Target, a thioredoxin domain-containing protein from Pseudobdellovibrionaceae (possibly a single domain of it): MAAEFFEAYNFEQITDEEFAVKINANENADKLVCVFFWGHDCPNCEVAKKVLVDRKAEVDQLDMKWYQANIYEDFNLATRFGIFGIPIFIFFKNGKKLGKISPFPGFEPFYEAVSKLL

Starting design, a 91-residue minibinder: NRLREIIRRMKEAAKKGDEREFFKLLAELQQIVLDAAGIDDEVSDKEAKRNWKNQSRRMRKLRIKVLYELVKPIDPEAAKLVIELYNVLFN

Predicted complex (target, then binder):
């Protein structure tokens, strides 16, 4: 399940050390950026992964850049954003945080929320 | 000191099993440290409870460690109280 998600989406990993450079990269200029924070032993993370795989065709229509971070593997990034719960999707544009989605609300509310940020 | 008082009351709530008091105080603590760190986010009592109850023991430990790191630059003595809270919760 988890392996299928990361194979289907190939979300680039982002770390605390890389965060400022990647979020402000020229390739991301004026694009919606999402960082997906997840971790092991997280049933709600697995639900989110499954739903996004099942609806990949619709997700691929969103003109945005995705990153992922495993909260167990990057404590400093968790501290930077005060991550107190997973899954959480945090959205940026031109280095500015626009909002968050947590917990995962199901596909339709998720898709609607993201579409408003585009 | 308000920050120290919140953490002391959290320790007592944890010892008594007073979940309502614990989650109210957890939400207050989380909001104080987010505001102090300049992190633009809001945490309700309901969200704090959900985040805590729907996560593993390993993740709960991680949350308290994140809280420690966010409290430490505000008040190092309060951060020592977070260490004591960790011990009440997990040791």
């Amino acid at each position: 399940m988890a392996a299928e998600f990361f194979e289907a989406y190939n979300f680039e990993q982002i770390t605390d050390e890389e965060f400022a450079v990647k979020i402000n990269a020229n390739e991301n200029a004026d694009k919606l950026v999402c960082v997906f924070f997840w971790g092991h032993d997280c049933p709600n993370c697995e639900v989110a992964k499954k739903v996004l795989v099942d609806r990949k065709a619709e997700v691929d229509q969103l003109d945005m850049k995705w990153y992922q971070a495993n909260i167990y593997e990057d404590f400093n990034l968790a501290t930077r954003f005060g991550i107190f719960g997973i899954p959480i999707f945090i959205f940026f544009k031109n280095g500015k945080k626009l909002g968050k989605i947590s917990p995962f609300p199901g596909f339709e509310p998720f898709y609607e929320a993201v579409s408003k940020l585009l | 000191n308000r920050l120290r008082e919140i953490i002391r009351r959290m320790k007592e709530a944890a010892k008594k099993g007073d979940e309502r008091e614990f989650f109210k105080l957890l939400a207050e603590l989380q909001q104080i440290v987010l505001d102090a760190a300049g992190i633009d986010d809001e945490v309700s009592d309901k969200e704090a409870k959900r985040n805590w109850k729907n996560q593993s023991r390993r993740m709960r430990k991680l949350r308290i460690k994140v809280l420690y790191e966010l409290v430490k630059p505000i008040d190092p003595e309060a951060a020592k109280l977070v260490i004591e809270l960790y011990n009440v919760l997990f040791n």

The target site runs from helical residues I71, Y72, F75, T79 and F81 into a loop carrying F84, G85 and I86, with strand lysines K97 and K100 alongside. The binder's fourth helix covers much of this hydrophobic surface, its second helix touches target F84, and its loop at positions 39 to 41 meets target F81 and the lysines. All structures and binding outcomes here are computed predictions, not experimental observations.

Step 1. Should N to F at position 51 with V to Y at position 66 be considered a gain-of-binding variant?

Prediction: No, it is expected to lose a great deal of binding. In the starting design, N51 in the third helix rests on target G85, and V66 in the fourth lies against target F75 and F84. With both aromatic rings present, the binder cannot be placed reliably. Crowding is plausible, but either change could be responsible. The starting design remains the current lead.

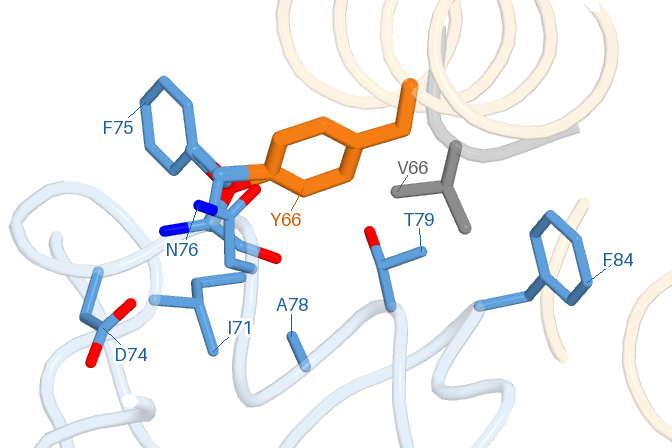
V to Y at position 66, with the old side chain in gray, the new in orange, and target residues including F75, T79 and F84 in blue. Here and below, any dashes link polar atoms that lie close in one sampled model; a bond that most other predictions lack is treated as absent in the text.

Step 2. Is the variant with R to W at position 58 a poorer binder than the current lead?

Prediction: Yes, it is modelled as a poorer binder. This fourth-helix position touches target Y72 with either side chain, but binder M59 and L62 lose their contacts with that tyrosine. The bulky indole may keep its neighbours from settling against the ring.

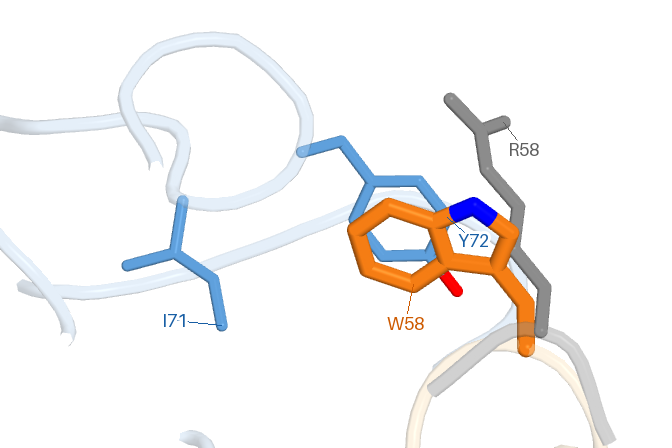
R to W at position 58, beside target I71 and Y72.

Step 3. Were the binder to carry I to Y at position 39, how would it fare?

Prediction: Likely far worse than the current lead. Loop residue I39 sits against target F81. Tyrosine keeps that contact, reaches target R80 and K97, and hydrogen bonds to the R80 backbone. Binder D41 gains a salt bridge to target K97, while binder D40 loses its backbone hydrogen bond there. The added contacts may come at the cost of straining the loop.

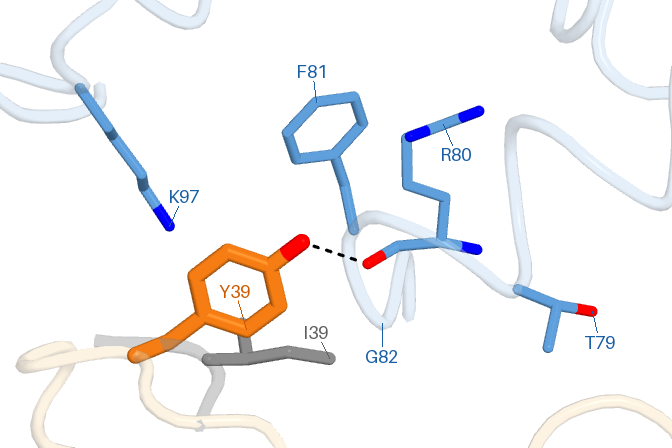
I to Y at position 39, with target R80, F81 and K97.

Step 4. Is I to V at position 39 likely to gain or lose affinity?

Prediction: Likely to lose a lot of affinity. Valine, one carbon smaller, only grazes target R80, F81 and K97, and a new contact between binder L34 and target G82 does not compensate. This position seems to need enough reach to meet target F81.

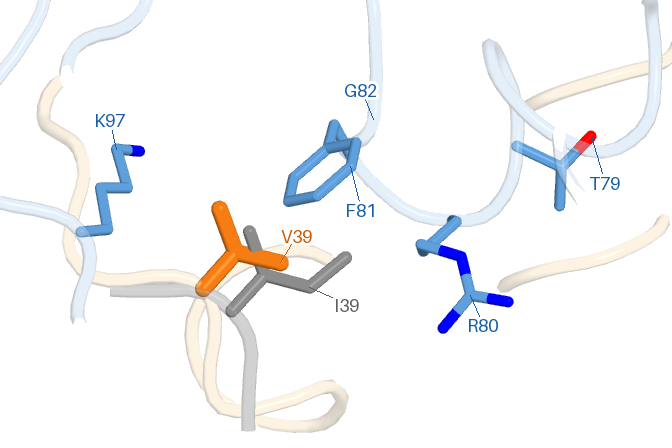
I to V at position 39, near target R80, F81 and K97.

Step 5. Does K to V at position 65 count as a gain-of-binding change?

Prediction: No, it is computed to lose binding. Both side chains touch target F75 from the fourth helix. Elsewhere, binder R63 picks up target I83, and the backbone hydrogen bond between binder D40 and target K97 disappears. Valine's weaker preference for helices may contribute.

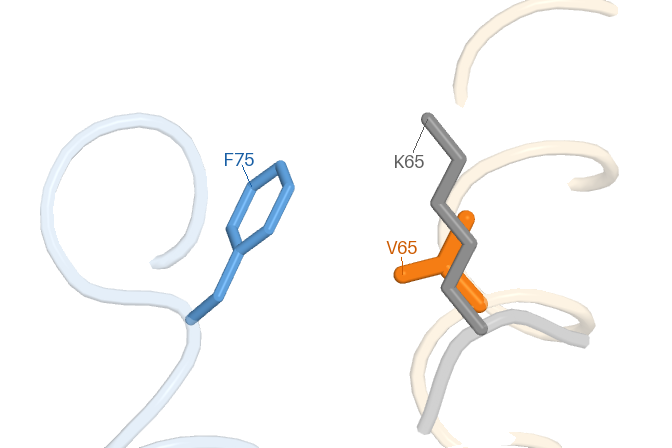
K to V at position 65, next to target F75.

Step 6. Does I to L at position 39 make a poorer binder than the current lead?

Prediction: No, the two are predicted to be about equivalent, and the change is not kept. Leucine preserves the contact with target F81. Binder D41 switches its salt bridge from target K100 to K97, and binder D40 loses its backbone hydrogen bond. Taken with valine and tyrosine, this suggests that position 39 suits a hydrophobic side chain of isoleucine's size.

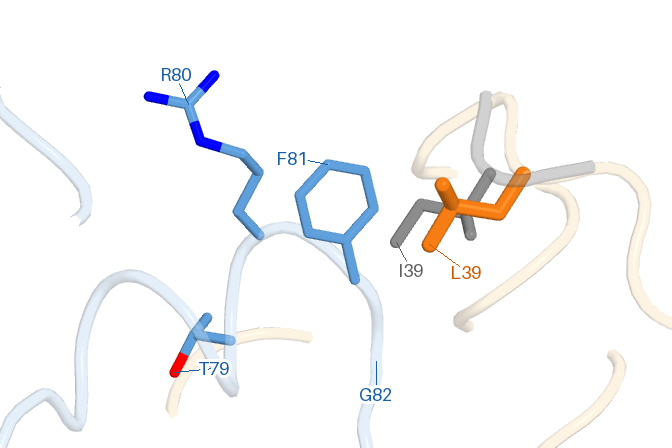
I to L at position 39, beside target R80, F81 and G82.

Step 7. How would the binder fare with L to P at position 34, N to Y at position 51 and L to F at position 70?

Prediction: Likely far worse than the current lead. The original residues touch target F84, G85 and T79, respectively, whereas the variant has no dependable bound arrangement. Proline could disrupt the second helix and the rings could crowd the interface, but their effects cannot be separated.

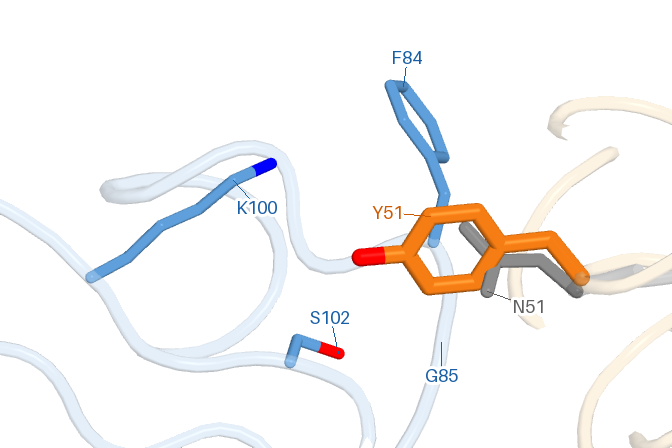
N to Y at position 51, with the variant laid onto the earlier design's pose near target F84, G85, K100 and S102.

Step 8. Would L to F at position 62 tend to raise or lower affinity?

Prediction: Likely to raise affinity, and this variant becomes the current lead. In the fourth helix, L62 lies against target I71, Y72 and F75. Phenylalanine keeps these partners and extends to target A78, while binder L70 gains contact with target F84. The larger ring probably fills this hydrophobic, partly aromatic patch more completely.

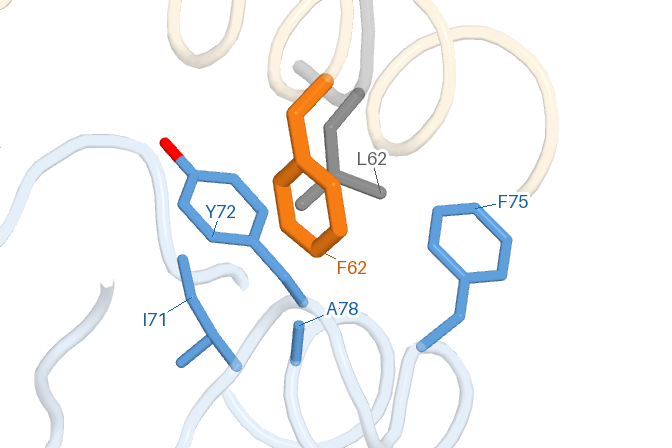
L to F at position 62, among target I71, Y72, F75 and A78.

Step 9. Should R to E at position 58 with F to I at position 62 be considered a gain-of-binding variant?

Prediction: No, it is expected to lose binding. Glutamate hardly reaches target Y72, where arginine rested, and isoleucine gives up target A78. Binder M59 also loses contact with target F84. Both changes thin the packing, so either may contribute.

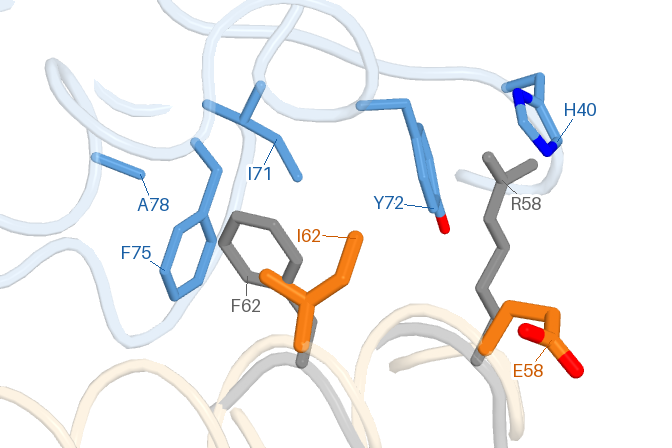
R to E at position 58 and F to I at position 62, with target I71, Y72, F75 and A78.

Step 10. Is a variant with D to G at position 41, K to A at position 65 and L to F at position 67 a poorer binder?

Prediction: Yes, it is modelled as much poorer. Glycine removes the salt bridge to target K100 and makes no lasting contact, and binder Q55 loses its hydrogen bond to the target I86 backbone. Positions 65 and 67 still touch target F75 and F84, respectively. The lost polar links are plausible causes, though no change is tested alone.

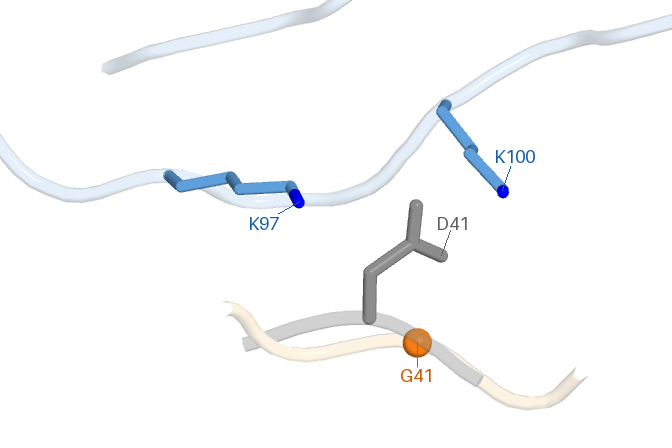
D to G at position 41, near target K97 and K100.

Step 11. Were the binder to carry D to E at position 40 and L to N at position 70, how would it fare?

Prediction: Likely far worse. In the current lead, D40 makes a backbone hydrogen bond with target K97, and L70 covers target T79 and F84. No trustworthy placement emerges for the variant. A polar amide may suit that surface poorly, or glutamate may disturb the loop.

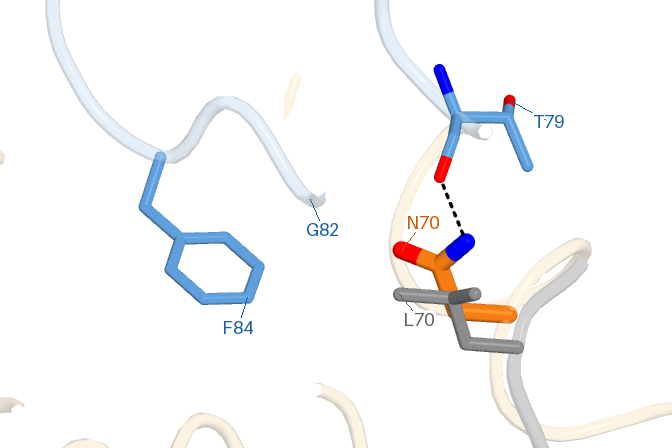
L to N at position 70, beside target T79, G82 and F84.

Step 12. Is D to N at position 41 with V to S at position 66 likely to gain or lose affinity?

Prediction: Likely to lose affinity, with the binder sitting differently. Asparagine trades the salt bridge to target K100 for contact with target F81 and a hydrogen bond to K97. Serine leaves target F75 and F84 and hydrogen bonds to target N76 and T79. These bonds apparently do not replace the charge pairing and hydrophobic packing.

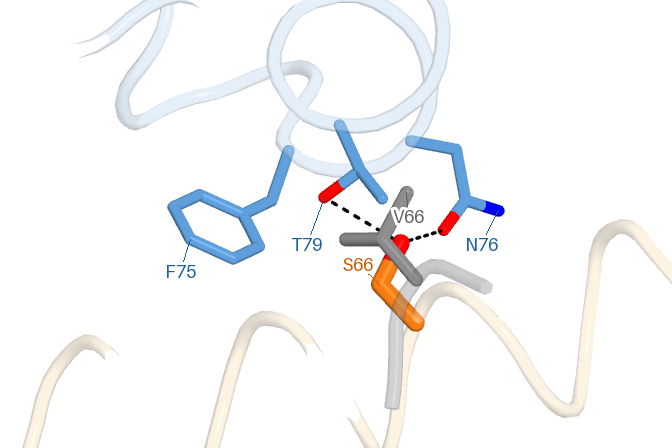
V to S at position 66, with the old binder laid onto the new pose near target F75, N76 and T79.

Step 13. Do E to K at position 42 and Q to N at position 55 make a gain-of-binding variant?

Prediction: Yes, it is computed to gain binding, and both loop changes enter the current lead. Binder E42 only brushes target K100, whereas K42 makes a backbone hydrogen bond with it. The shorter N55 keeps the hydrogen bond to the target I86 backbone but no longer rests on target G85. Either loop may be better seated.

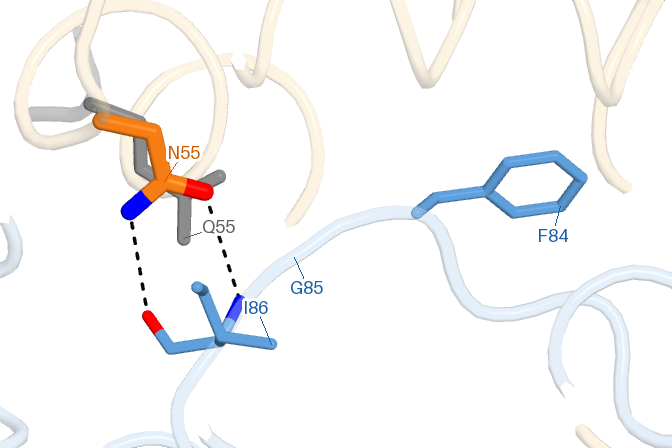
Q to N at position 55, with target F84, G85 and I86.

Step 14. Is the variant with D to Q at position 45, N to D at position 51 and R to V at position 63 a poorer binder?

Prediction: No, it is predicted to be a far better binder and becomes the current lead. In the third helix, position 45 has no stable target contact either way, and position 51 stays on target G85. In the fourth, valine still touches target F84 but lacks arginine's hydrogen bond to its backbone, which binder N55 now bonds to instead. Binder D40, E47 and M59 lose links to target K97, K100 and I71, respectively. A compact hydrophobic residue may suit target F84, but the contacts neither explain so large a gain nor single out one change.

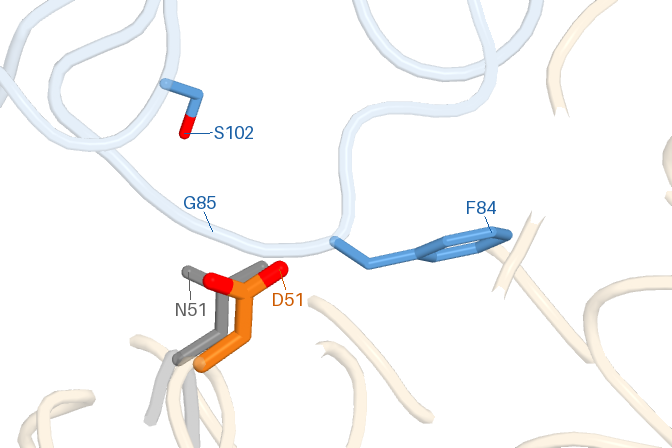
N to D at position 51, near target F84, G85 and S102.

Step 15. How would the binder fare with D to S at position 41 and V to T at position 66?

Prediction: Likely worse than the current lead. Serine offers a hydrogen bond to target K100 where aspartate formed salt bridges with both K97 and K100. Threonine keeps valine's contacts with target F75 and T79 but introduces a hydroxyl. Lost charge, added polarity or both could be responsible.

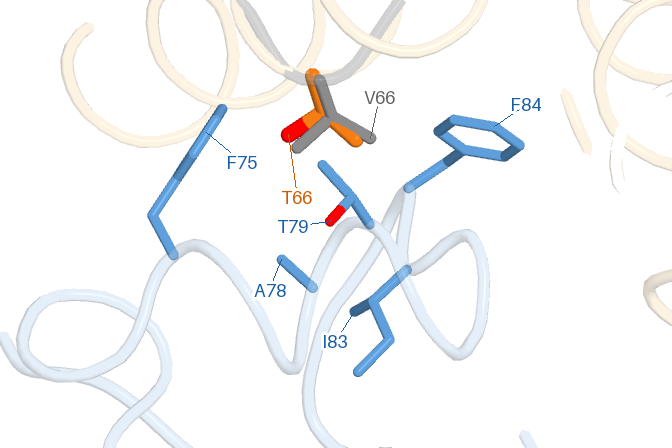
V to T at position 66, among target F75, T79 and F84.

Step 16. Is L to Q at position 67 likely to gain or lose affinity?

Prediction: Likely neither; affinity probably holds, and the current lead keeps leucine. Glutamine lies against target F84 just as leucine does, suggesting that this fourth-helix position tolerates a polar side chain.

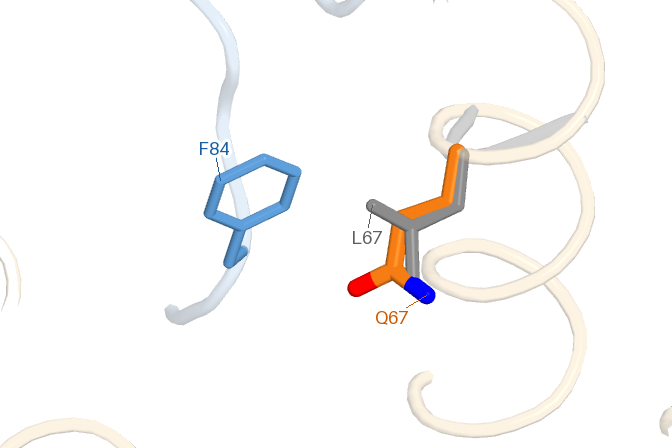
L to Q at position 67, next to target F84.

Step 17. Should N to L at position 55 with V to K at position 66 be considered a gain-of-binding variant?

Prediction: No, a large loss of binding is expected, and no convincing complex emerges. Leucine cannot reproduce asparagine's side-chain hydrogen bond to the target F84 backbone, and lysine would put a long, charged chain where valine meets target F75 and T79. Either could unseat the binder.

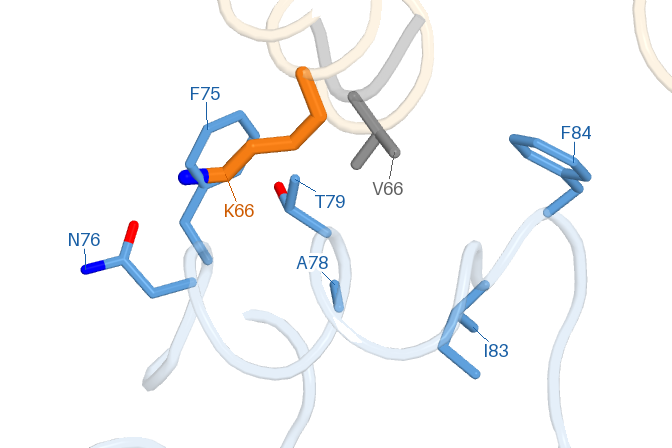
V to K at position 66, with the variant laid onto the earlier design's pose near target F75, T79 and F84.

Step 18. Does E to V at position 69 make a poorer binder than the current lead?

Prediction: No, it is modelled as roughly equivalent and is not carried forward. Both side chains touch target F75 and T79 from the fourth helix, so the charge seems dispensable. Binder E47 regains its salt bridge to target K100, while binder L70 leaves target T79.

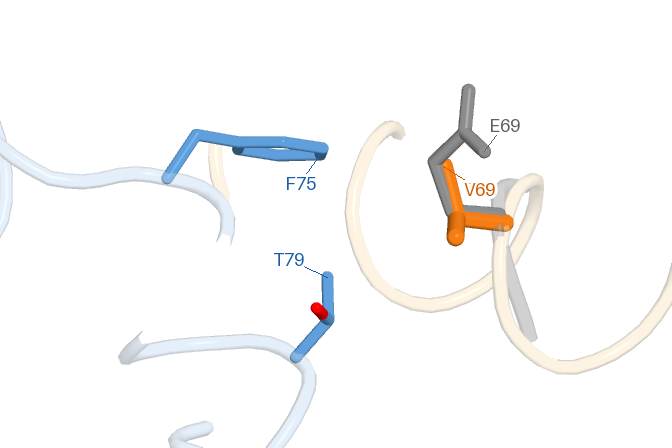
E to V at position 69, beside target F75 and T79.

The best design overall comes from step 14: NRLREIIRRMKEAAKKGDEREFFKLLAELQQIVLDAAGIDDKVSQKEAKRDWKNNSRRMRKFVIKVLYELVKPIDPEAAKLVIELYNVLFN

It carries E to K at position 42, D to Q at position 45, N to D at position 51, Q to N at position 55, L to F at position 62 and R to V at position 63. It is predicted to bind far better than the starting design, with a confidently modelled interface.

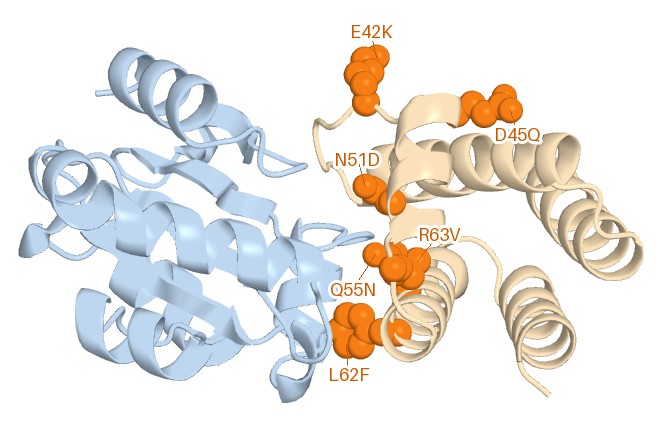
The final complex, with the target in pale blue, the binder in pale orange and side chains that differ from the start as orange spheres.

The predictions favor a binder whose fourth helix presents closely fitting hydrophobic side chains: phenylalanine at 62 against target I71, Y72, F75 and A78, valine at 66 against target F75 and T79, and valine at 63 and leucine at 70 against target F84. In the loops, they favor isoleucine or leucine at 39 for target F81, aspartate at 41 for target K97 and K100, and asparagine at 55 for the target backbone. Of these preferences, only those at 39 and 62 rest on single changes. Position 67 tolerates glutamine, and 69 tolerates valine.

They disfavor valine or tyrosine at 39, tryptophan at 58 and valine at 65. On the less direct evidence of combined changes, they also argue against placing an aromatic ring at 51, removing the charge at 41, or putting a bulky, polar or charged side chain at 66.